# How a minibinder meets a bacterial ferredoxin

The starting design is a 70-residue minibinder that lays its third and fourth helices against a helical face of its target, a bacterial ferredoxin.

Starting design: MREKLLKEVREILREHFSEDVVEKLMEVDSARDMFAAYMKLSSEEKFDFAEAIEYLLPYMGLLVFYNRNN

Target: MPHQQYQTSIDAAIHCAYECEHCADQCLGSMPECARLCRDCAQICWAIASFMSRGSRFIPNVVRACIDICEACAAECEQHDSPHCQNCAKACRQAVEEYRKIADIAAARA

Computed backbone of the complex, before any changes:
Amino acid sequence: MPHQQYQTSIDAAIHCAYECEHCADQCLGSMPECARLCRDCAQICWAIASFMSRGSRFIPNVVRACIDICEACAAECEQHDSPHCQNCAKACRQAVEEYRKIADIAAARA
Amino acid sequence: MREKLLKEVREILREHFSEDVVEKLMEVDSARDMFAAYMKLSSEEKFDFAEAIEYLLPYMGLLVFYNRNN
């Protein structure tokens, strides 16, 4: 079952998406760059979770974008002491670890 | 507006889940969030939730906002 091999990654993506939605809401008006990056990250993480649930052949393509966006979001959030930023950054870093496993498998098979 | 949003989300979730699971996902108590509810789902229910995300995308930021604080 394709979704079983992705379950850990789906959990991480949903966690990251949720933390980023929360962080974006908390940063609105005070830290606009953080809010913008968190919004981008949340949307791509929701999307990749949906792709993984279907076993899409395009998961490797999307995952590479997810890595770039989540790393940028984590780097931005790590510069702020607020708990919502730190929690979001941790979730983003954990999600990237899962995404890299998928990207590495796709690269080995190319 | 919040009530209409929640109704629309419940309609989408009913296409994927039993009423019992829909209530668990939509319940807000003690500042609990949807991720905590998701983590309590079975593996099969988590898979169904992820498949539903594509229909829920327009609502996800708003759901987090309305299901937290207030």

In the middle, binder Phe35, Phe49 and Ile53 gather around target Ile14, while binder Ile53, Leu57 and Met60 cover target Trp46. On one side, binder Tyr38 and Lys46 meet target Gln7 and Asp11. On the other, binder Val64, Phe65 and Arg68 lie along the target from Tyr18 to Asp25.

All structures and outcomes here are computed, and none is confirmed by experiment. Each mutant is made from, and compared with, the working design, meaning the best so far.

## Around target Asp11 and Tyr18

Is binding to the target enhanced in the Y38H, F47L mutant?

Prediction: No, diminished. Binder Tyr38 hydrogen-bonds to target Gln7 and Asp11 and rests against Asp11 and Ile14, while binder Phe47 touches target His3 and Ser53. The mutant cannot be placed reliably, so its contacts are unknown. The shorter histidine may miss tyrosine's partners, but either mutation could be responsible.

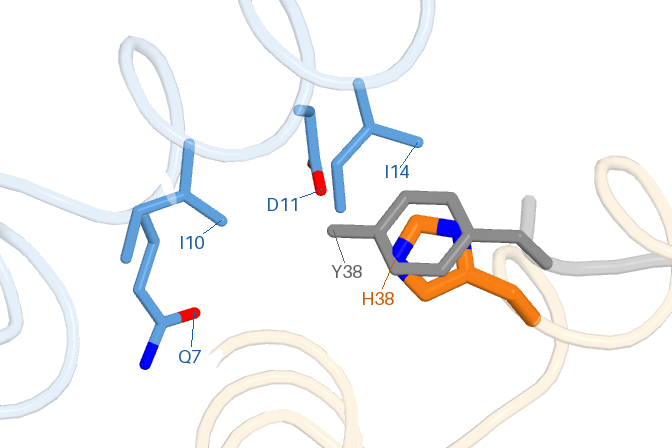
Y38H beside target Gln7, Ile10, Asp11 and Ile14, with the old side chain gray, the new one orange and target residues blue. Dashes in these pictures mark polar contacts in a single prediction; a bond that most other predictions lack is treated as absent in the text.

Tighter or looser binding after D33V?

Prediction: Much looser. Asp33, in a binder loop, leans on target Tyr18, and with valine no dependable binding arrangement emerges. A hydrophobic side chain might seem suited to an aromatic neighbor, but aspartate's polar group may help shape the turn into the third helix.

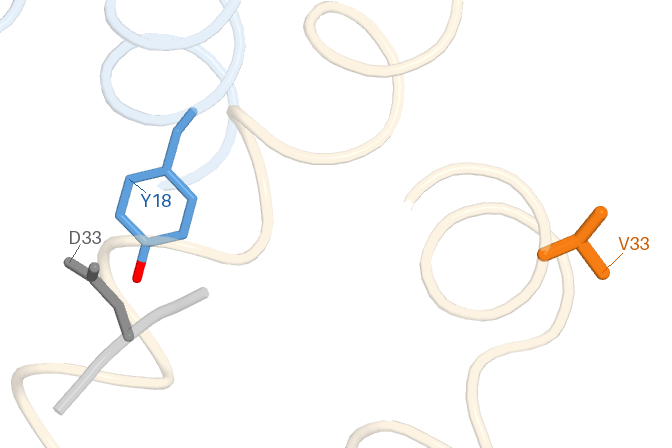
D33V near target Tyr18, overlaid on the working design's pose.

Is binding better after D33R and V64M, or not?

Prediction: It's worse. Binder Asp33 and Val64 both touch target Tyr18, with the valine also reaching Glu21 and His22. How the mutant sits is uncertain. The reversed charge in the loop, the longer side chain on the helix, or both could disturb this patch.

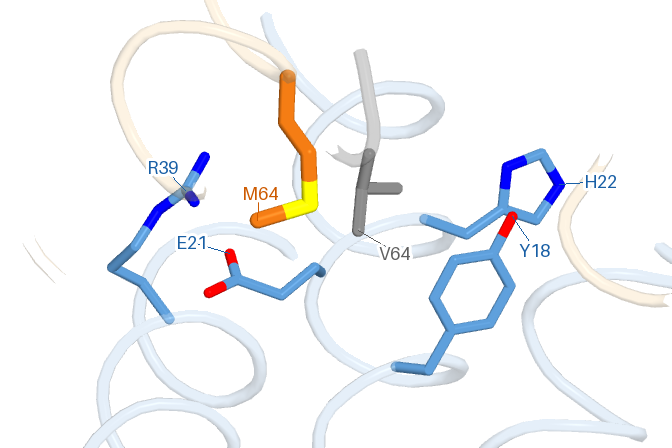
V64M overlaid on the working design's pose, with target Tyr18, Glu21, His22 and Arg39.

## The hydrophobic center and its borders

Consider I53V. Does it raise, lower or preserve binding?

Prediction: It roughly preserves it, and the working design keeps isoleucine. Binder Ile53 contacts target Ile14, Trp46 and Ser50. Valine, one carbon smaller, retains only Trp46, which suggests that this position's other contacts add little.

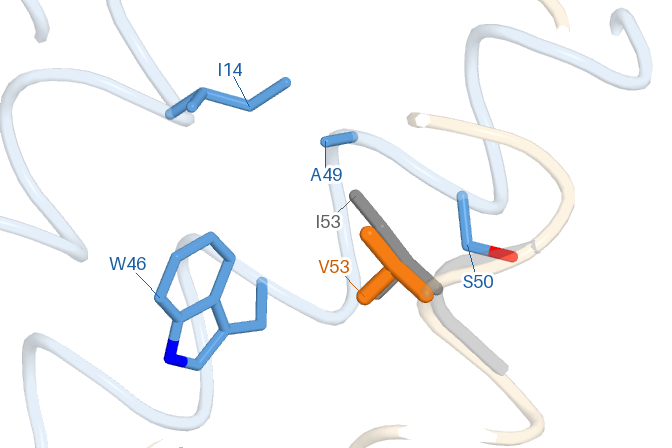
I53V among target Ile14, Trp46, Ala49 and Ser50.

Do D33L and Y38F together enhance binding?

Prediction: No, it is greatly diminished. Leucine replaces the binder's aspartate beside target Tyr18, and phenylalanine cannot form tyrosine's hydrogen bonds to target Gln7 and Asp11. With two polar groups removed and no trustworthy model of the complex, this mutant alone cannot tell us which matters.

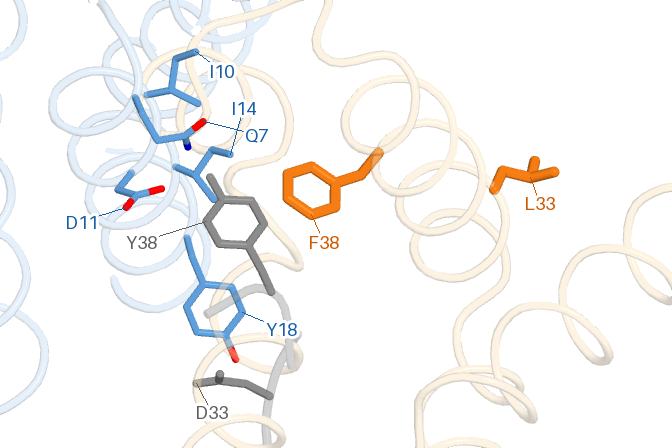
Y38F and D33L overlaid on the working design's pose, with target Gln7, Ile10, Asp11, Ile14 and Tyr18.

Tighter or looser binding after F47S and A50G?

Prediction: Neither, really, so they are not kept. Binder Ser47 holds phenylalanine's contact with target His3 but loses Ser53. Binder Ala50 grazes target Ile10, Ala49, Ser50 and Ser53, and glycine grazes only the serines. Elsewhere, binder Ile53 gains target Ala49, while binder Val64 and Phe65 let go of target Tyr18 and Asp25, respectively. The interface appears to absorb the smaller side chains by readjusting.

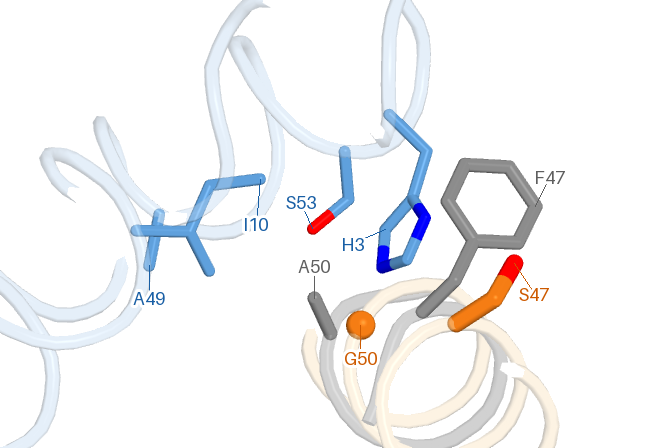
F47S and A50G with target His3, Ile10, Ala49 and Ser53.

Is binding better after Y38F alone, or not?

Prediction: It's far worse. The binder keeps its ring and loses only a hydroxyl, yet it no longer docks convincingly. Because this mutation stands alone, we can infer that the hydrogen bonds to target Gln7 and Asp11 help anchor the binder.

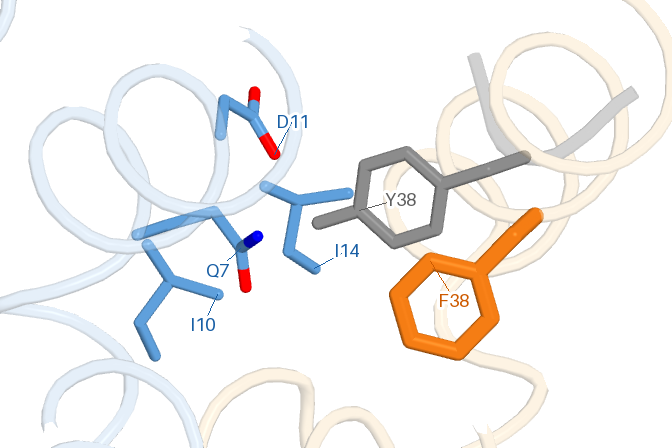
Y38F overlaid on the working design's pose, beside target Gln7, Ile10, Asp11 and Ile14.

Consider F49W with G61D. Does the pair raise, lower or preserve binding?

Prediction: It lowers it sharply, leaving the binder's position unresolved. Binder Phe49 sits against target Ile14, and the backbone of binder Gly61 hydrogen-bonds to target Glu21. Tryptophan may crowd the center, or aspartate may repel that glutamate.

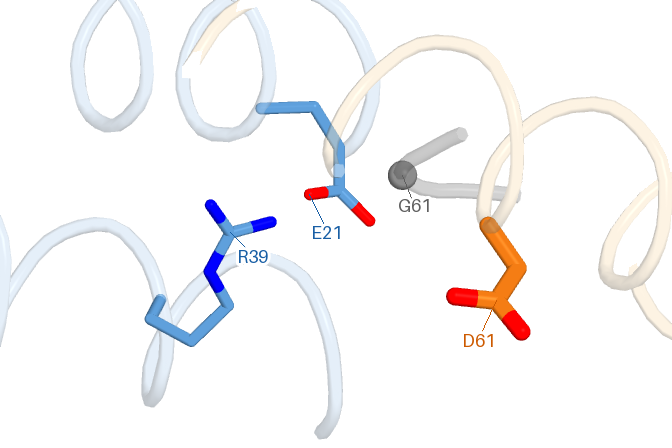
G61D overlaid on the working design's pose, near target Glu21 and Arg39.

Is binding enhanced in the M34Y, F49M mutant?

Prediction: No, diminished. Binder Met34, which only brushes target Tyr18, becomes a bulky ring, while the binder's ring against target Ile14 becomes a flexible chain. Either could spoil the fit, and there are no reliable new contacts to decide between them.

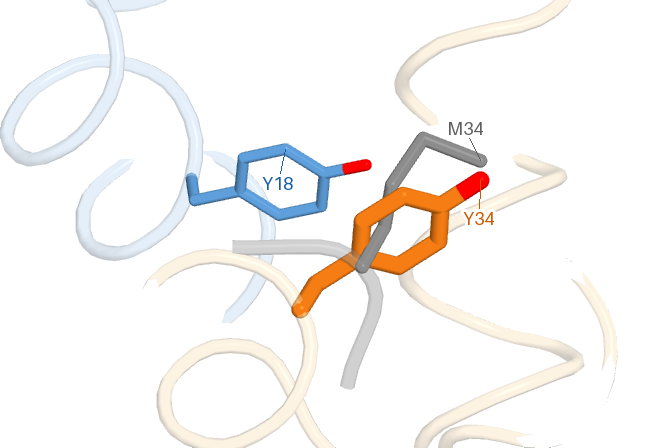
M34Y beside target Tyr18.

Tighter or looser binding after D33Y and Y38N?

Prediction: Much looser, with no clear placement on the target. Binder Asn38 can form hydrogen bonds, but is probably too short to replace tyrosine at target Gln7, Asp11 and Ile14. The new ring in the loop near target Tyr18 may also contribute.

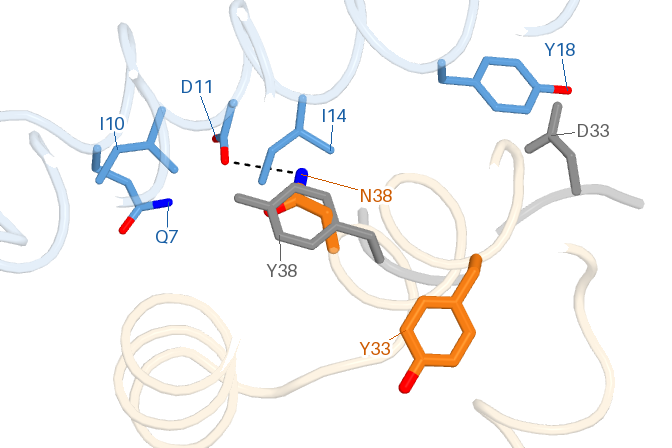
Y38N and D33Y with target Gln7, Ile10, Asp11, Ile14 and Tyr18.

## Where the third and fourth helices meet

Is binding better after S43P, or not?

Prediction: Better, yes, and S43P joins the working design. Serine and proline both merely skim target Gln7, so contacts do not explain the gain. Binder position 43 lies near the start of the fourth helix, where proline's rigidity may steady the backbone.

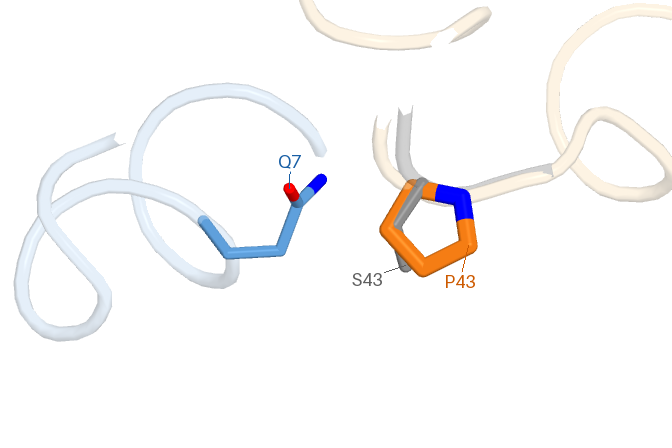
S43P near target Gln7.

Consider K46Q. Does it raise, lower or preserve binding?

Prediction: It lowers it. Binder Lys46 lies against target Gln7 and forms a salt bridge with Asp11. The mutant's contacts are uncertain, but neutral glutamine cannot pair charges with aspartate, which is the likely cost.

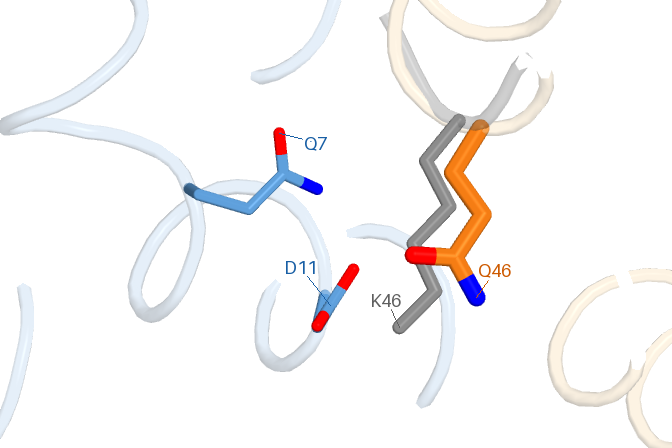
K46Q with target Gln7 and Asp11.

Is binding enhanced by M39R?

Prediction: No, diminished. Binder Met39 rests on target Asp11. Arginine looks like a natural partner for that acid, yet it makes no lasting target contact. A new contact between binder Glu51 and target Ser53 apparently fails to offset the lost packing.

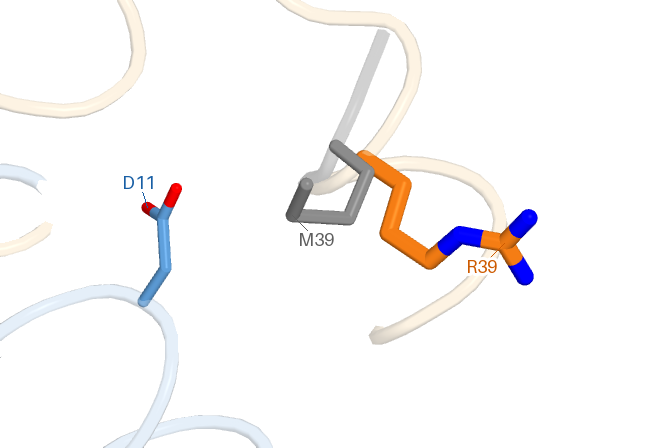
M39R near target Asp11.

## The polar edges

Tighter or looser binding after E54A?

Prediction: Looser. Binder Glu54 forms a salt bridge with target Arg54, whereas alanine scarcely reaches that arginine or target Ser50. Binder Glu51 gains a backbone hydrogen bond to target Ser53, but leaving the arginine without its partner seems to cost more.

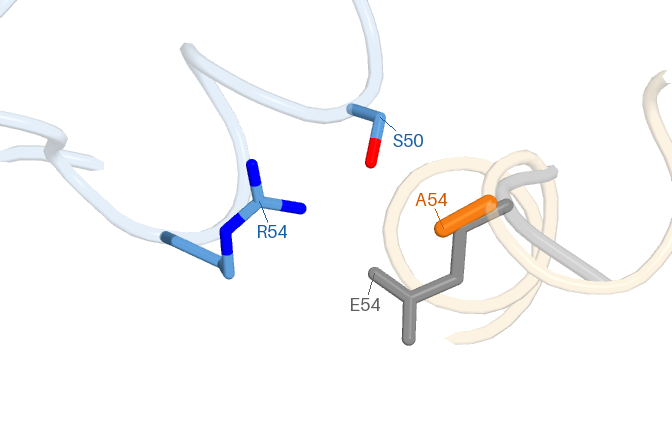
E54A with target Ser50 and Arg54.

Is binding better after D29N and R32K, or not?

Prediction: Far better, and both enter the working design. Position 29, in the binder's second helix, has no stable target contact before or after. In the loop, binder Arg32 has none either, and lysine just brushes target Tyr18. Binder Val64 even loses target His22. These contacts do not explain the gain, and neither mutation can be credited alone.

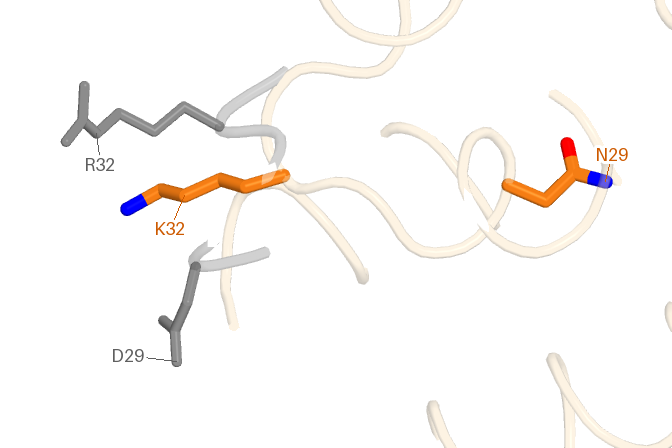
R32K and D29N on the binder, with no target residue close enough to draw.

Consider E54Q. Does it raise, lower or preserve binding?

Prediction: It raises it, and E54Q is kept. The binder's salt bridge to target Arg54 becomes a hydrogen bond. Taken with the alanine mutant, this suggests that the position needs a polar group with enough reach, but no negative charge.

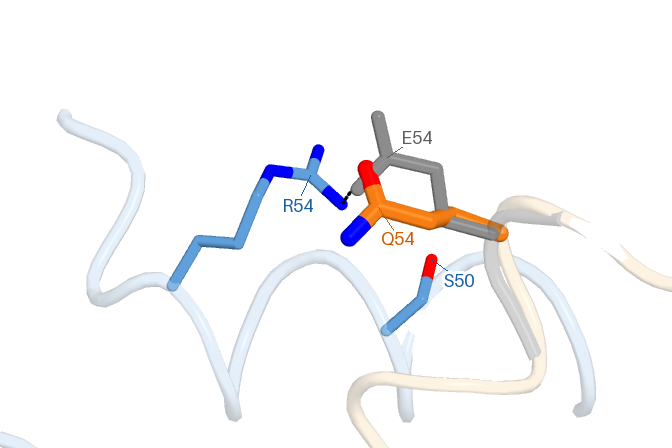
E54Q with target Ser50 and Arg54.

## The whole interface

The best design carries D29N, R32K, S43P and E54Q, and is predicted to bind far better than the start.

Final design: MREKLLKEVREILREHFSEDVVEKLMEVNSAKDMFAAYMKLSPEEKFDFAEAIQYLLPYMGLLVFYNRNN

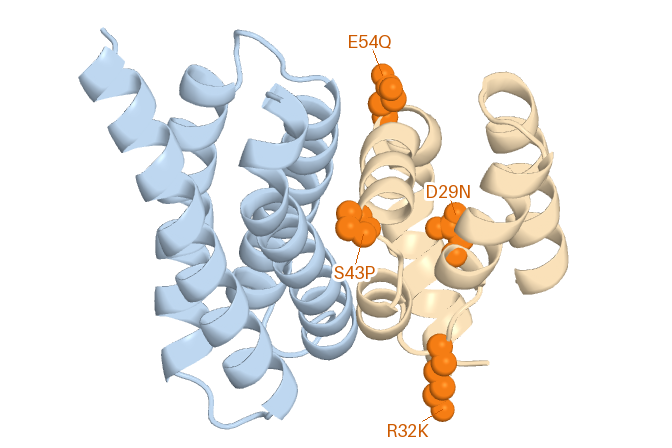
The final complex, with the target pale blue, the binder pale orange and the side chains changed by D29N, R32K, S43P and E54Q as orange spheres.

So what does this target want? At target Gln7 and Asp11, the predictions favor binder Tyr38 with its hydroxyl, a positive Lys46 and the packing of Met39. Opposite target Arg54, they favor glutamine over glutamate, and either over alanine. Away from the main contacts, they favor binder Pro43, and Asn29 together with Lys32.

The modelled interface also rests on hydrophobic side chains: binder Phe35, Phe49 and Ile53 around target Ile14, binder Leu57 and Met60 on target Trp46, and binder Met34 and Val64 against target Tyr18. Binder Arg68 adds hydrogen bonds to target Tyr18 and His22. Of these binder positions, only 53 is tested alone, and it tolerates valine.

The predictions argue against Y38F, K46Q, M39R, E54A and D33V. Other replacements of binder Asp33, changes to Phe49 and an acid at position 61 also deserve caution, though that evidence comes only from paired mutations.